How can an antibody grip a surface where arginines and acidic side chains lie close to nonpolar patches? A charge that suits one neighbour may repel the next, and hydrophobic groups must fit the space available. That is the problem posed by this N-acetyltransferase family protein from Mycetocola. All structures and outcomes here are computed predictions, and no binding was measured.

Target: MISLRPVRAEDAPGIAAIYDHYVATTTITFDEVPRPVADWEARIARADAAGLPFLVAVETDTNAVLGYAVANPWSDKSAFRYTVEHSIYLDPAAAGQGLGSLLLGALLDASAAAGLRQMIAVITDEGTEASLALHRRFGFTDAGALARVGYKFDRWVGVRFFQREIPQPGA

Starting antibody Fv: VH: EVQLVQSGAEVKKPGASVKVSCKASGYTFTDDLMYWVRQAPGQGLEWIGEILTDSGYTNFNEKFKSRATLTVDTSTSTAYLELSSLRSEDTAVYYCARIGEPDYWGQGTLVTVSS VL: DIQMTQSPSSLSASVGDRVTITCKASQNTFMILAWFQQKPGKAPKGLIRSAWTLQSGVPSRFSGSGSGTDFTLTISSLQPEDFATYYCQQFVSLPLTFGQGTKVEIK

The two are predicted to dock like this:
Amino acid sequence: MISLRPVRAEDAPGIAAIYDHYVATTTITFDEVPRPVADWEARIARADAAGLPFLVAVETDTNAVLGYAVANPWSDKSAFRYTVEHSIYLDPAAAGQGLGSLLLGALLDASAAAGLRQMIAVITDEGTEASLALHRRFGFTDAGALARVGYKFDRWVGVRFFQREIPQPGA
Amino acid sequence: EVQLVQSGAEVKKPGASVKVSCKASGYTFTDDLMYWVRQAPGQGLEWIGEILTDSGYTNFNEKFKSRATLTVDTSTSTAYLELSSLRSEDTAVYYCARIGEPDYWGQGTLVTVSS
Amino acid sequence: DIQMTQSPSSLSASVGDRVTITCKASQNTFMILAWFQQKPGKAPKGLIRSAWTLQSGVPSRFSGSGSGTDFTLTISSLQPEDFATYYCQQFVSLPLTFGQGTKVEIK
């Protein structure tokens, strides 16, 4: 059984394992070096201190991390305080179970509860058709593109931006 | 002004195929998610599937997956639904739609399947 | 699959009445739910998205509420042009699914 909950420090190894897979094998992230578990522990603590949503999807019997979603500040400047960029990553073995929808929906809800107003998705421009379809269904709209801004695996990769105003309850 | 204009009504025999077109105008056709929905006479709405107009990536309702094909022609800004192995229960109005803010629907295409 | 169940399936009301239509999902849809209006012989028209957000050009007498599994569409003062069938739709999980519809008829 799969459940969603706020991240705990004990989830850091599972999160690191998921992220490091994508670092090593994809352009979904432009990181090229694995992040240590301690770095993830610090990121979890900072998100909690800032009141920013950081969620995990877990297998309830084992507490295995199947995916995570986090809302990071768009910029450190105070004028951007209501705007976040999401990061959503799934264990590849857990793909095809609708976890992306569950995490994105829950992240939008948690972001609304935290008083956030705008969510940005930054999506690489190769091999991401399922991610694009998901974001369009969730009401994200095209907010532009930058060609050839990342360089990884000896090739240039662009990014696409999608944006959504975060719905507020009882508006 | 965004418009979705669909092809005209069709009458088909069981076992045949039908291809419904949906021509978009008034917006950039690429990077859009086009939905296909049908409505049998006196019945509710049923989602058939969706297609990303840029890449042609599709998702289907499993009920239709073996018989339905969605395609796009970006040079003509036209989306297509093809449904094969038609049965009498496929008699319906077929809609294309861009659901969002704002949403736009085609006028509908009546497909009648009768022996 | 997420099943969407509307209540009532039909109702009769007079101009000026407050009308409430409910939609229940078999699984959590968060706030990713839309409401559509359909008049006979016409394509559906979007009214509400994200459970509460009025589509452009929709009169303010329409409102949506709810989250998770229980959602409500309200027409605060029914007008002659509001006699139609109303559908909810979830956009969270494939296949995308509609409620069975609620027909609003003149009394």
């Amino acid at each position: 059984m799969i459940s969603l909950r706020p991240v705990r420090a004990e989830d850091a190894p599972g999160i690191a394992a998921i992220y490091d897979h994508y670092v090593a094998t994809t352009t979904i992230t432009f990181d090229e070096v694995p992040r240590p578990v301690a770095d993830w522990e610090a990121r979890i603590a900072r998100a909690d201190a800032a009141g920013l949503p950081f969620l995990v999807a877990v297998e309830t019997d084992t507490n295995a991390v199947l995916g995570y979603a986090v809302a990071n500040p768009w910029s450190d400047k105070s004028a951007f305080r209501y705007t976040v960029e999401h990061s959503i990553y799934l264990d590849p073995a857990a793909a095809g179970q609708g976890l992306g929808s569950l995490l994105l929906g829950a992240l939008l809800d948690a972001s609304a509860a935290a008083g956030l107003r705008q969510m940005i998705a930054v999506i690489t421009d190769e091999g991401t058709e399922a991610s694009l379809a998901l974001h369009r269904r969730f009401g994200f709209t095209d907010a532009g593109a930058l060609a050839r801004v990342g360089y990884k695996f000896d090739r240039w990769v662009g990014v696409r931006f999608f944006q959504r105003e975060i719905p507020q309850p009882g508006a | 002004e965004v418009q979705l204009v669909q092809s005209g009504a069709e009458v088909k025999k069981p076992g045949a195929s039908v291809k419904v077109s949906c021509k978009a105008s008034g917006y950039t056709f690429t990077d859009d998610l086009m939905y296909w929905v049908r409505q049998a006479p006196g019945q509710g709405l049923e989602w058939i599937g969706e297609i990303l107009t840029d890449s042609g990536y599709t998702n289907f309702n499993e009920k239709f997956k073996s018989r339905a094909t969605l395609t796009v022609d970006t040079s003509t800004s036209t989306a297509y639904l093809e449904l094969s192995s038609l049965r009498s229960e496929d008699t319906a109005v077929y809609y294309c739609a861009r659901i969002g803010e704002p949403d736009y629907w085609g006028q509908g295409t009546l497909v009648t399947v009768s022996s | 699959d997420i099943q969407m169940t509307q209540s009532p399936s039909s109702l009769s009301a007079s101009v000026g009445d407050r009308v409430t239509i409910t939609c229940k999902a078999s699984q959590n849809t968060f706030m990713i739910l839309a409401w559509f209006q359909q008049k006979p012989g016409k394509a559906p028209k979007g009214l509400i998205r994200s459970a509460w957000t009025l589509q452009s050009g929709v009169p303010s007498r329409f409102s949506g509420s709810g989250s998770g599994t229980d959602f409500t569409l309200t027409i605060s003062s029914l007008q002659p042009e509001d006699f139609a069938t109303y559908y909810c739709q979830q956009f969270v999980s494939l296949p995308l699914t509609f409620g069975q519809g609620t027909k609003v008829e003149i009394k």

Numbering runs sequentially along each chain. Antibody residues are marked VH or VL, and unmarked residues belong to the target.

What happens if we change D to R at position 31 of VH, in CDR-H1?

Prediction: computed binding goes up. The aspartate forms a salt bridge with R160 but sits near the like-charged D142. The arginine lies against R160, and its backbone hydrogen-bonds to R136. Removing an acid beside D142 may help, though the contacts give a mixed account: VH D54 also loses its bridge to R160, and VH R98 approaches R136. This becomes the running best.

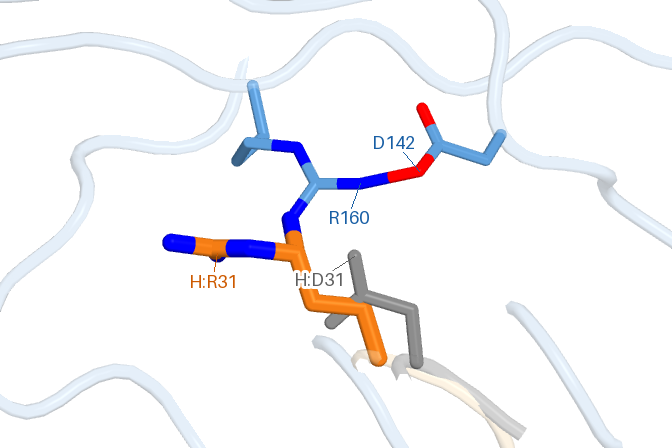
VH D to R at position 31 near D142 and R160, with the old side chain gray, the new one orange and target residues blue. Throughout, dashed lines are the polar contacts of just the one model drawn; a bond that most other predictions lack is treated as absent in the text.

What about N to Q at VH position 59 (CDR-H2), together with L to D at VL position 96 (CDR-L3)?

Prediction: the modelled interaction is essentially unchanged. VH Q59 only grazes A133 and R137. VL D96 replaces packing against R137 with a salt bridge, and VH Y35 and the VL F91 backbone gain hydrogen bonds to that arginine. However, VH D32 loses a bridge to R136, so the changes may cancel. Neither edit is kept.

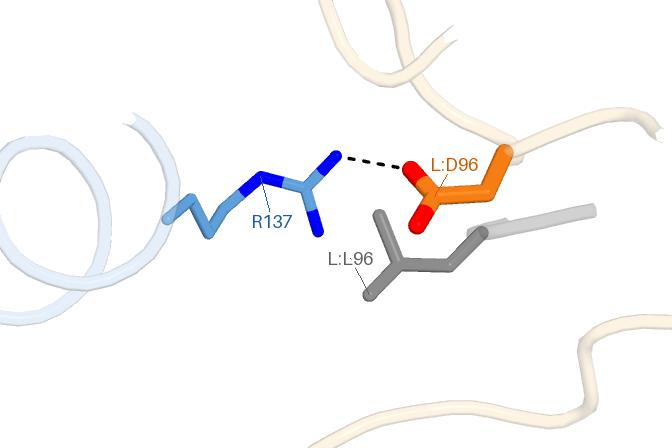
VL L to D at position 96, with R137.

How does D to E at VH position 54, in CDR-H2, fare?

Prediction: the edit is tolerated, without benefit. The aspartate has no consistent contact here, while the longer glutamate reaches R160 and forms a salt bridge. Again VH D32 loses its bridge to R136, perhaps an even trade. The running best stands.

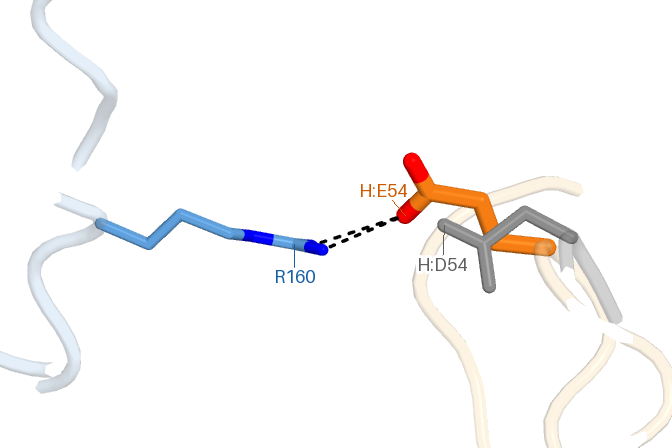
VH D to E at position 54, with R160.

What does V to I at VL position 92, in CDR-L3, do?

Prediction: a large gain. Valine rests against F138, with a backbone hydrogen bond to S101. Isoleucine lacks that bond in this model but reaches both F138 and L102, which VL F30 stops touching. VL I32 now meets G105, and VL F91 meets F138. The extra carbon probably fills out a hydrophobic patch between the target's helices. We carry this edit forward.

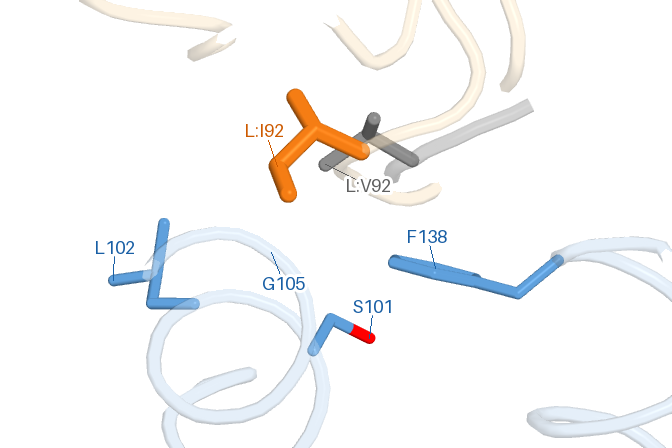
VL V to I at position 92, with S101, L102, G105 and F138.

Suppose we combine D to L at VH position 32 (CDR-H1) with L to Y at VL position 96?

Prediction: the pair is severely damaging. In the running best, VH D32 lightly touches R136 and VL L96 lies against R137. The variant cannot be placed reliably on the target, so we have no new contacts to read. Crowding by tyrosine or loss of the acid could matter, but this step cannot separate them. Both are dropped.

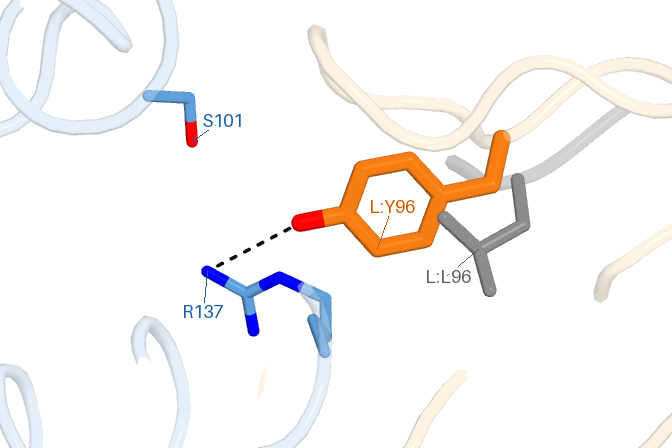
VL L to Y at position 96, with S101 and R137.

And I to V at VL position 32, in CDR-L1?

Prediction: the modelled interaction gets weaker. Isoleucine spans G105 and F138, whereas valine reaches only F138. Glycine has no side chain, so covering it plausibly requires the longer partner. A new contact between VL F91 and R137 does not compensate, and isoleucine stays.

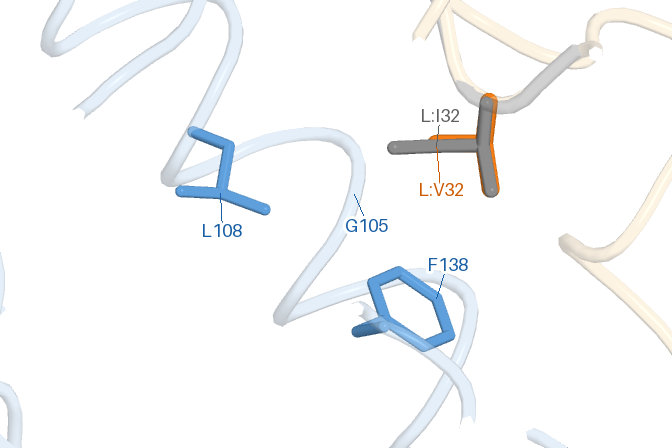
VL I to V at position 32, with G105, L108 and F138.

What follows from two VL edits, S to D at position 50 (CDR-L2) and F to Y at position 91 (CDR-L3)?

Prediction: together they improve binding. At VL 50, a hydrogen bond to R164 becomes a salt bridge, and contact with P167 persists. VL Y91 only brushes R137 and F138, where phenylalanine sat firmly against F138, and VL L96 loses its packing on R137. The charge pair is an attractive explanation, but neither edit is tested alone. Both enter the running best.

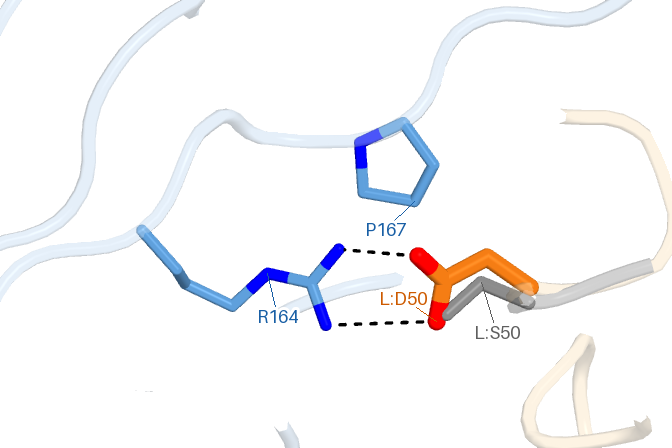
VL S to D at position 50, with R164 and P167.

Where do R to E at VH position 31 and D to G at VL position 50 take us?

Prediction: computed binding drops sharply. In the running best, VH R31 now forms a salt bridge with D142, and VL D50 forms one with R164. The variant has no trustworthy bound arrangement. Glutamate could repel D142 and glycine cannot pair with R164, but their shares of the loss are unknown. We keep neither.

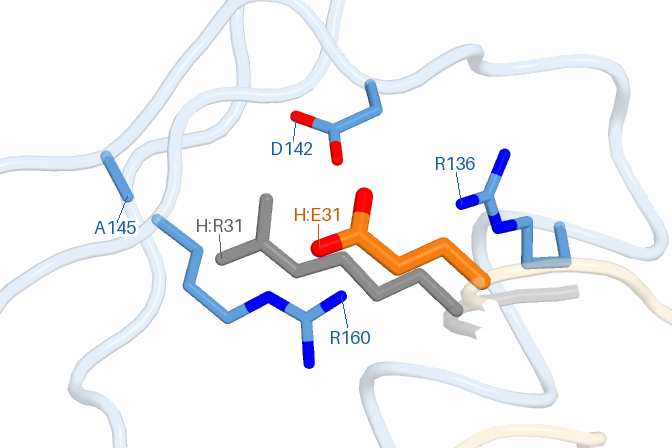
VH R to E at position 31, overlaid on the earlier design's pose, with R136, D142 and R160.

What is the effect of Y to F at VH position 57, in CDR-H2?

Prediction: binding holds level. Both rings lie across E129, A130 and A133, suggesting that the hydroxyl contributes little. Elsewhere, VH R31 loses its packing against R160. Tyrosine remains.

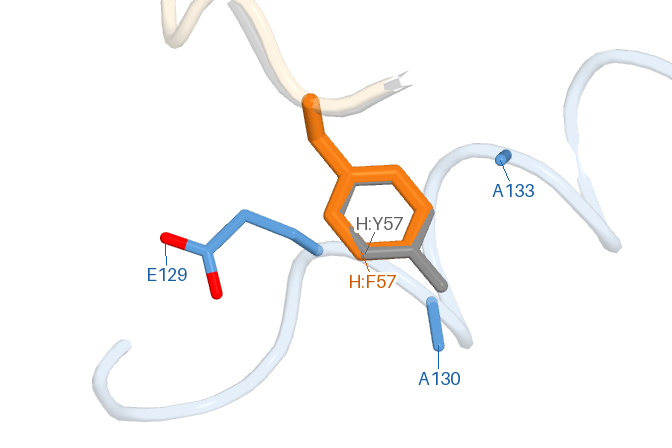
VH Y to F at position 57, with E129, A130 and A133.

How about I to N at VL position 32, along with D to I at VL position 50?

Prediction: a large loss. Asparagine keeps contact with F138 but gives up G105, as valine did. Isoleucine at VL 50 touches R164 and P167 without pairing the charge, and VL M31 leaves P167. VL Y91 and VL L96 gain packing, to little apparent effect. A polar group at the hydrophobic patch and a nonpolar one beside arginine may both be costly. The pair is discarded.

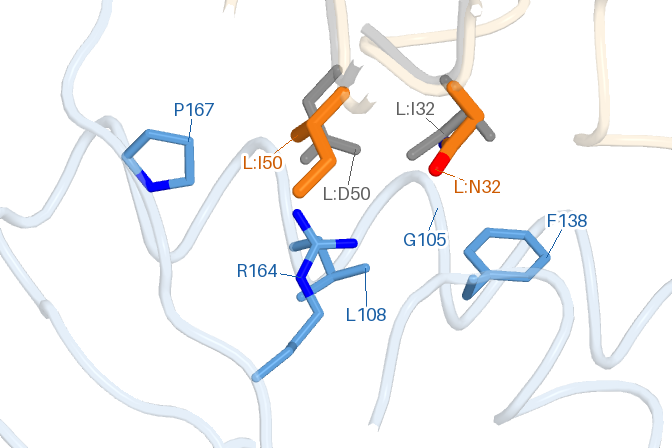
VL I to N at position 32 and D to I at position 50, with G105, F138, R164 and P167.

What if we change Y to E at VH position 35, in CDR-H1?

Prediction: no appreciable change. Tyrosine and glutamate both merely skim R137, which already pairs with VH E50, and VH R31 loses its packing against R160. An acid that forms no bridge seems to add little, so the running best stays.

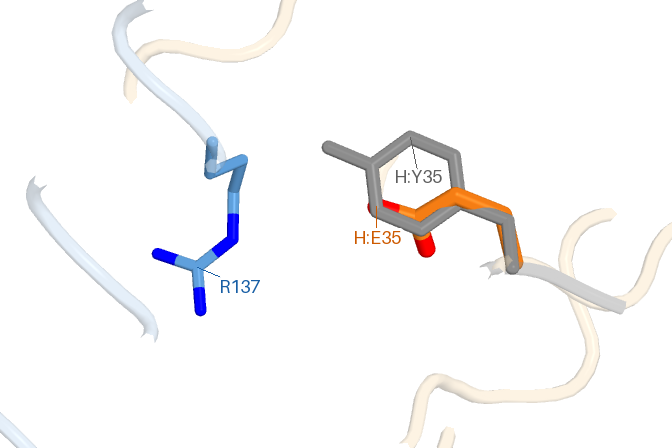
VH Y to E at position 35, with R137.

What comes of S to K at VH position 55, in CDR-H2?

Prediction: the edit is neutral. Serine hardly reaches E129, while lysine lies against it without forming a salt bridge. VH D32 gains a bridge to R136, but framework residue VL R49 loses a hydrogen bond to the R137 backbone. These may offset each other, and serine is retained.

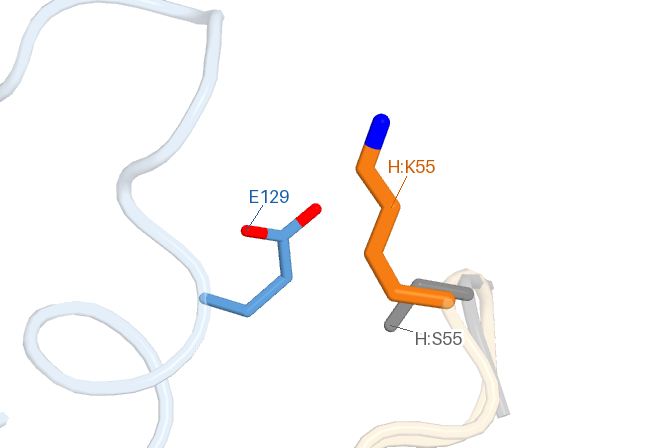
VH S to K at position 55, with E129.

What does R to K at VH position 31 bring?

Prediction: computed binding stays about the same. Lysine preserves the bridge to D142 and the backbone hydrogen bond to R136, while giving up contact with R160. Positive charge thus appears to matter more than arginine's particular shape. The running best keeps arginine.

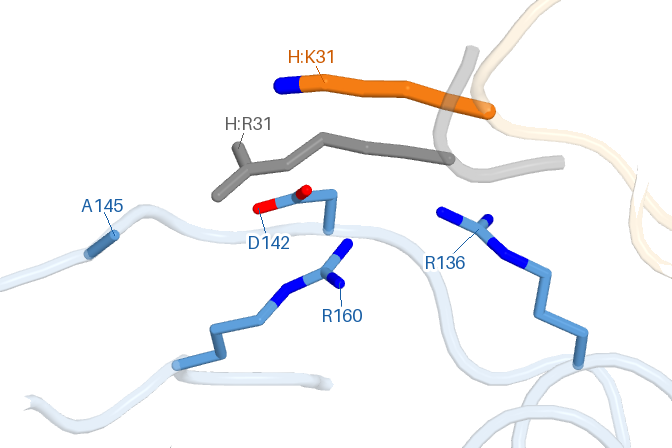
VH R to K at position 31, with R136, D142 and R160.

And how does D to Y at VH position 32 turn out?

Prediction: it is tolerated, with no gain. Either residue makes only glancing contact with R136. The VH T30 backbone gains a hydrogen bond to R136, while VH R31 leaves R160 and touches D142 without the salt bridge. The acid at VH 32 therefore seems dispensable, so its removal alone is unlikely to explain the earlier loss with leucine there. The edit is not adopted.

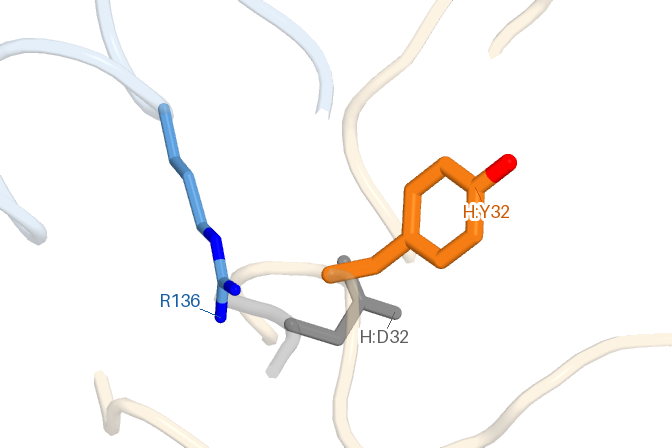
VH D to Y at position 32, with R136.

The overall best carries D to R at VH position 31 and three VL edits: S to D at 50, F to Y at 91 and V to I at 92. Its predicted binding is far stronger than at the start, and its interface is modelled with confidence.

Final design: VH: EVQLVQSGAEVKKPGASVKVSCKASGYTFTRDLMYWVRQAPGQGLEWIGEILTDSGYTNFNEKFKSRATLTVDTSTSTAYLELSSLRSEDTAVYYCARIGEPDYWGQGTLVTVSS VL: DIQMTQSPSSLSASVGDRVTITCKASQNTFMILAWFQQKPGKAPKGLIRDAWTLQSGVPSRFSGSGSGTDFTLTISSLQPEDFATYYCQQYISLPLTFGQGTKVEIK

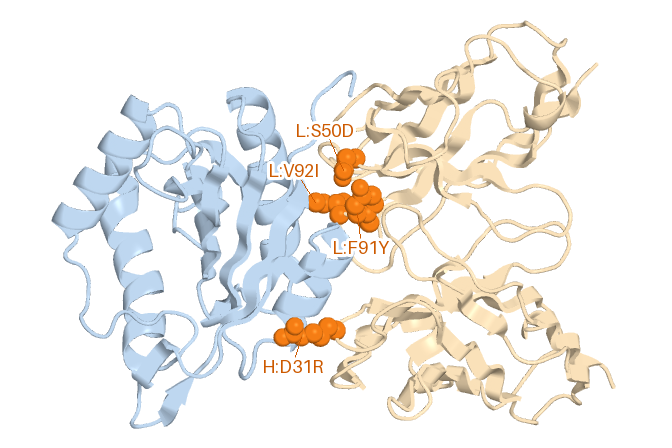
The final complex, with the target pale blue, the antibody pale orange and side chains that differ from the start as orange spheres.

So what does this target want? The predictions favor close hydrophobic packing over L102, G105 and F138, with isoleucine rather than valine at VL 32 and VL 92. They favor arginine or lysine at VH 31, near D142. In the best model, acids at VH 50, VH 54 and VL 50 pair with R137, R160 and R164 respectively. VH L33, VH L52 and an aromatic ring at VH 57 cover the helix around A133, while VL F30, VL M31 and VL W52 cover the surface from D109 to P169.

The predictions argue against shortening VL 32. They also caution against removing the acid at VL 50, reversing the charge at VH 31 or placing tyrosine at VL 96, although those losses come only from paired edits. Extra charges at VH 35, VH 55 and VL 96 bring no predicted gain in the variants tried, so a new charge is best judged by what the whole interface gains and gives up.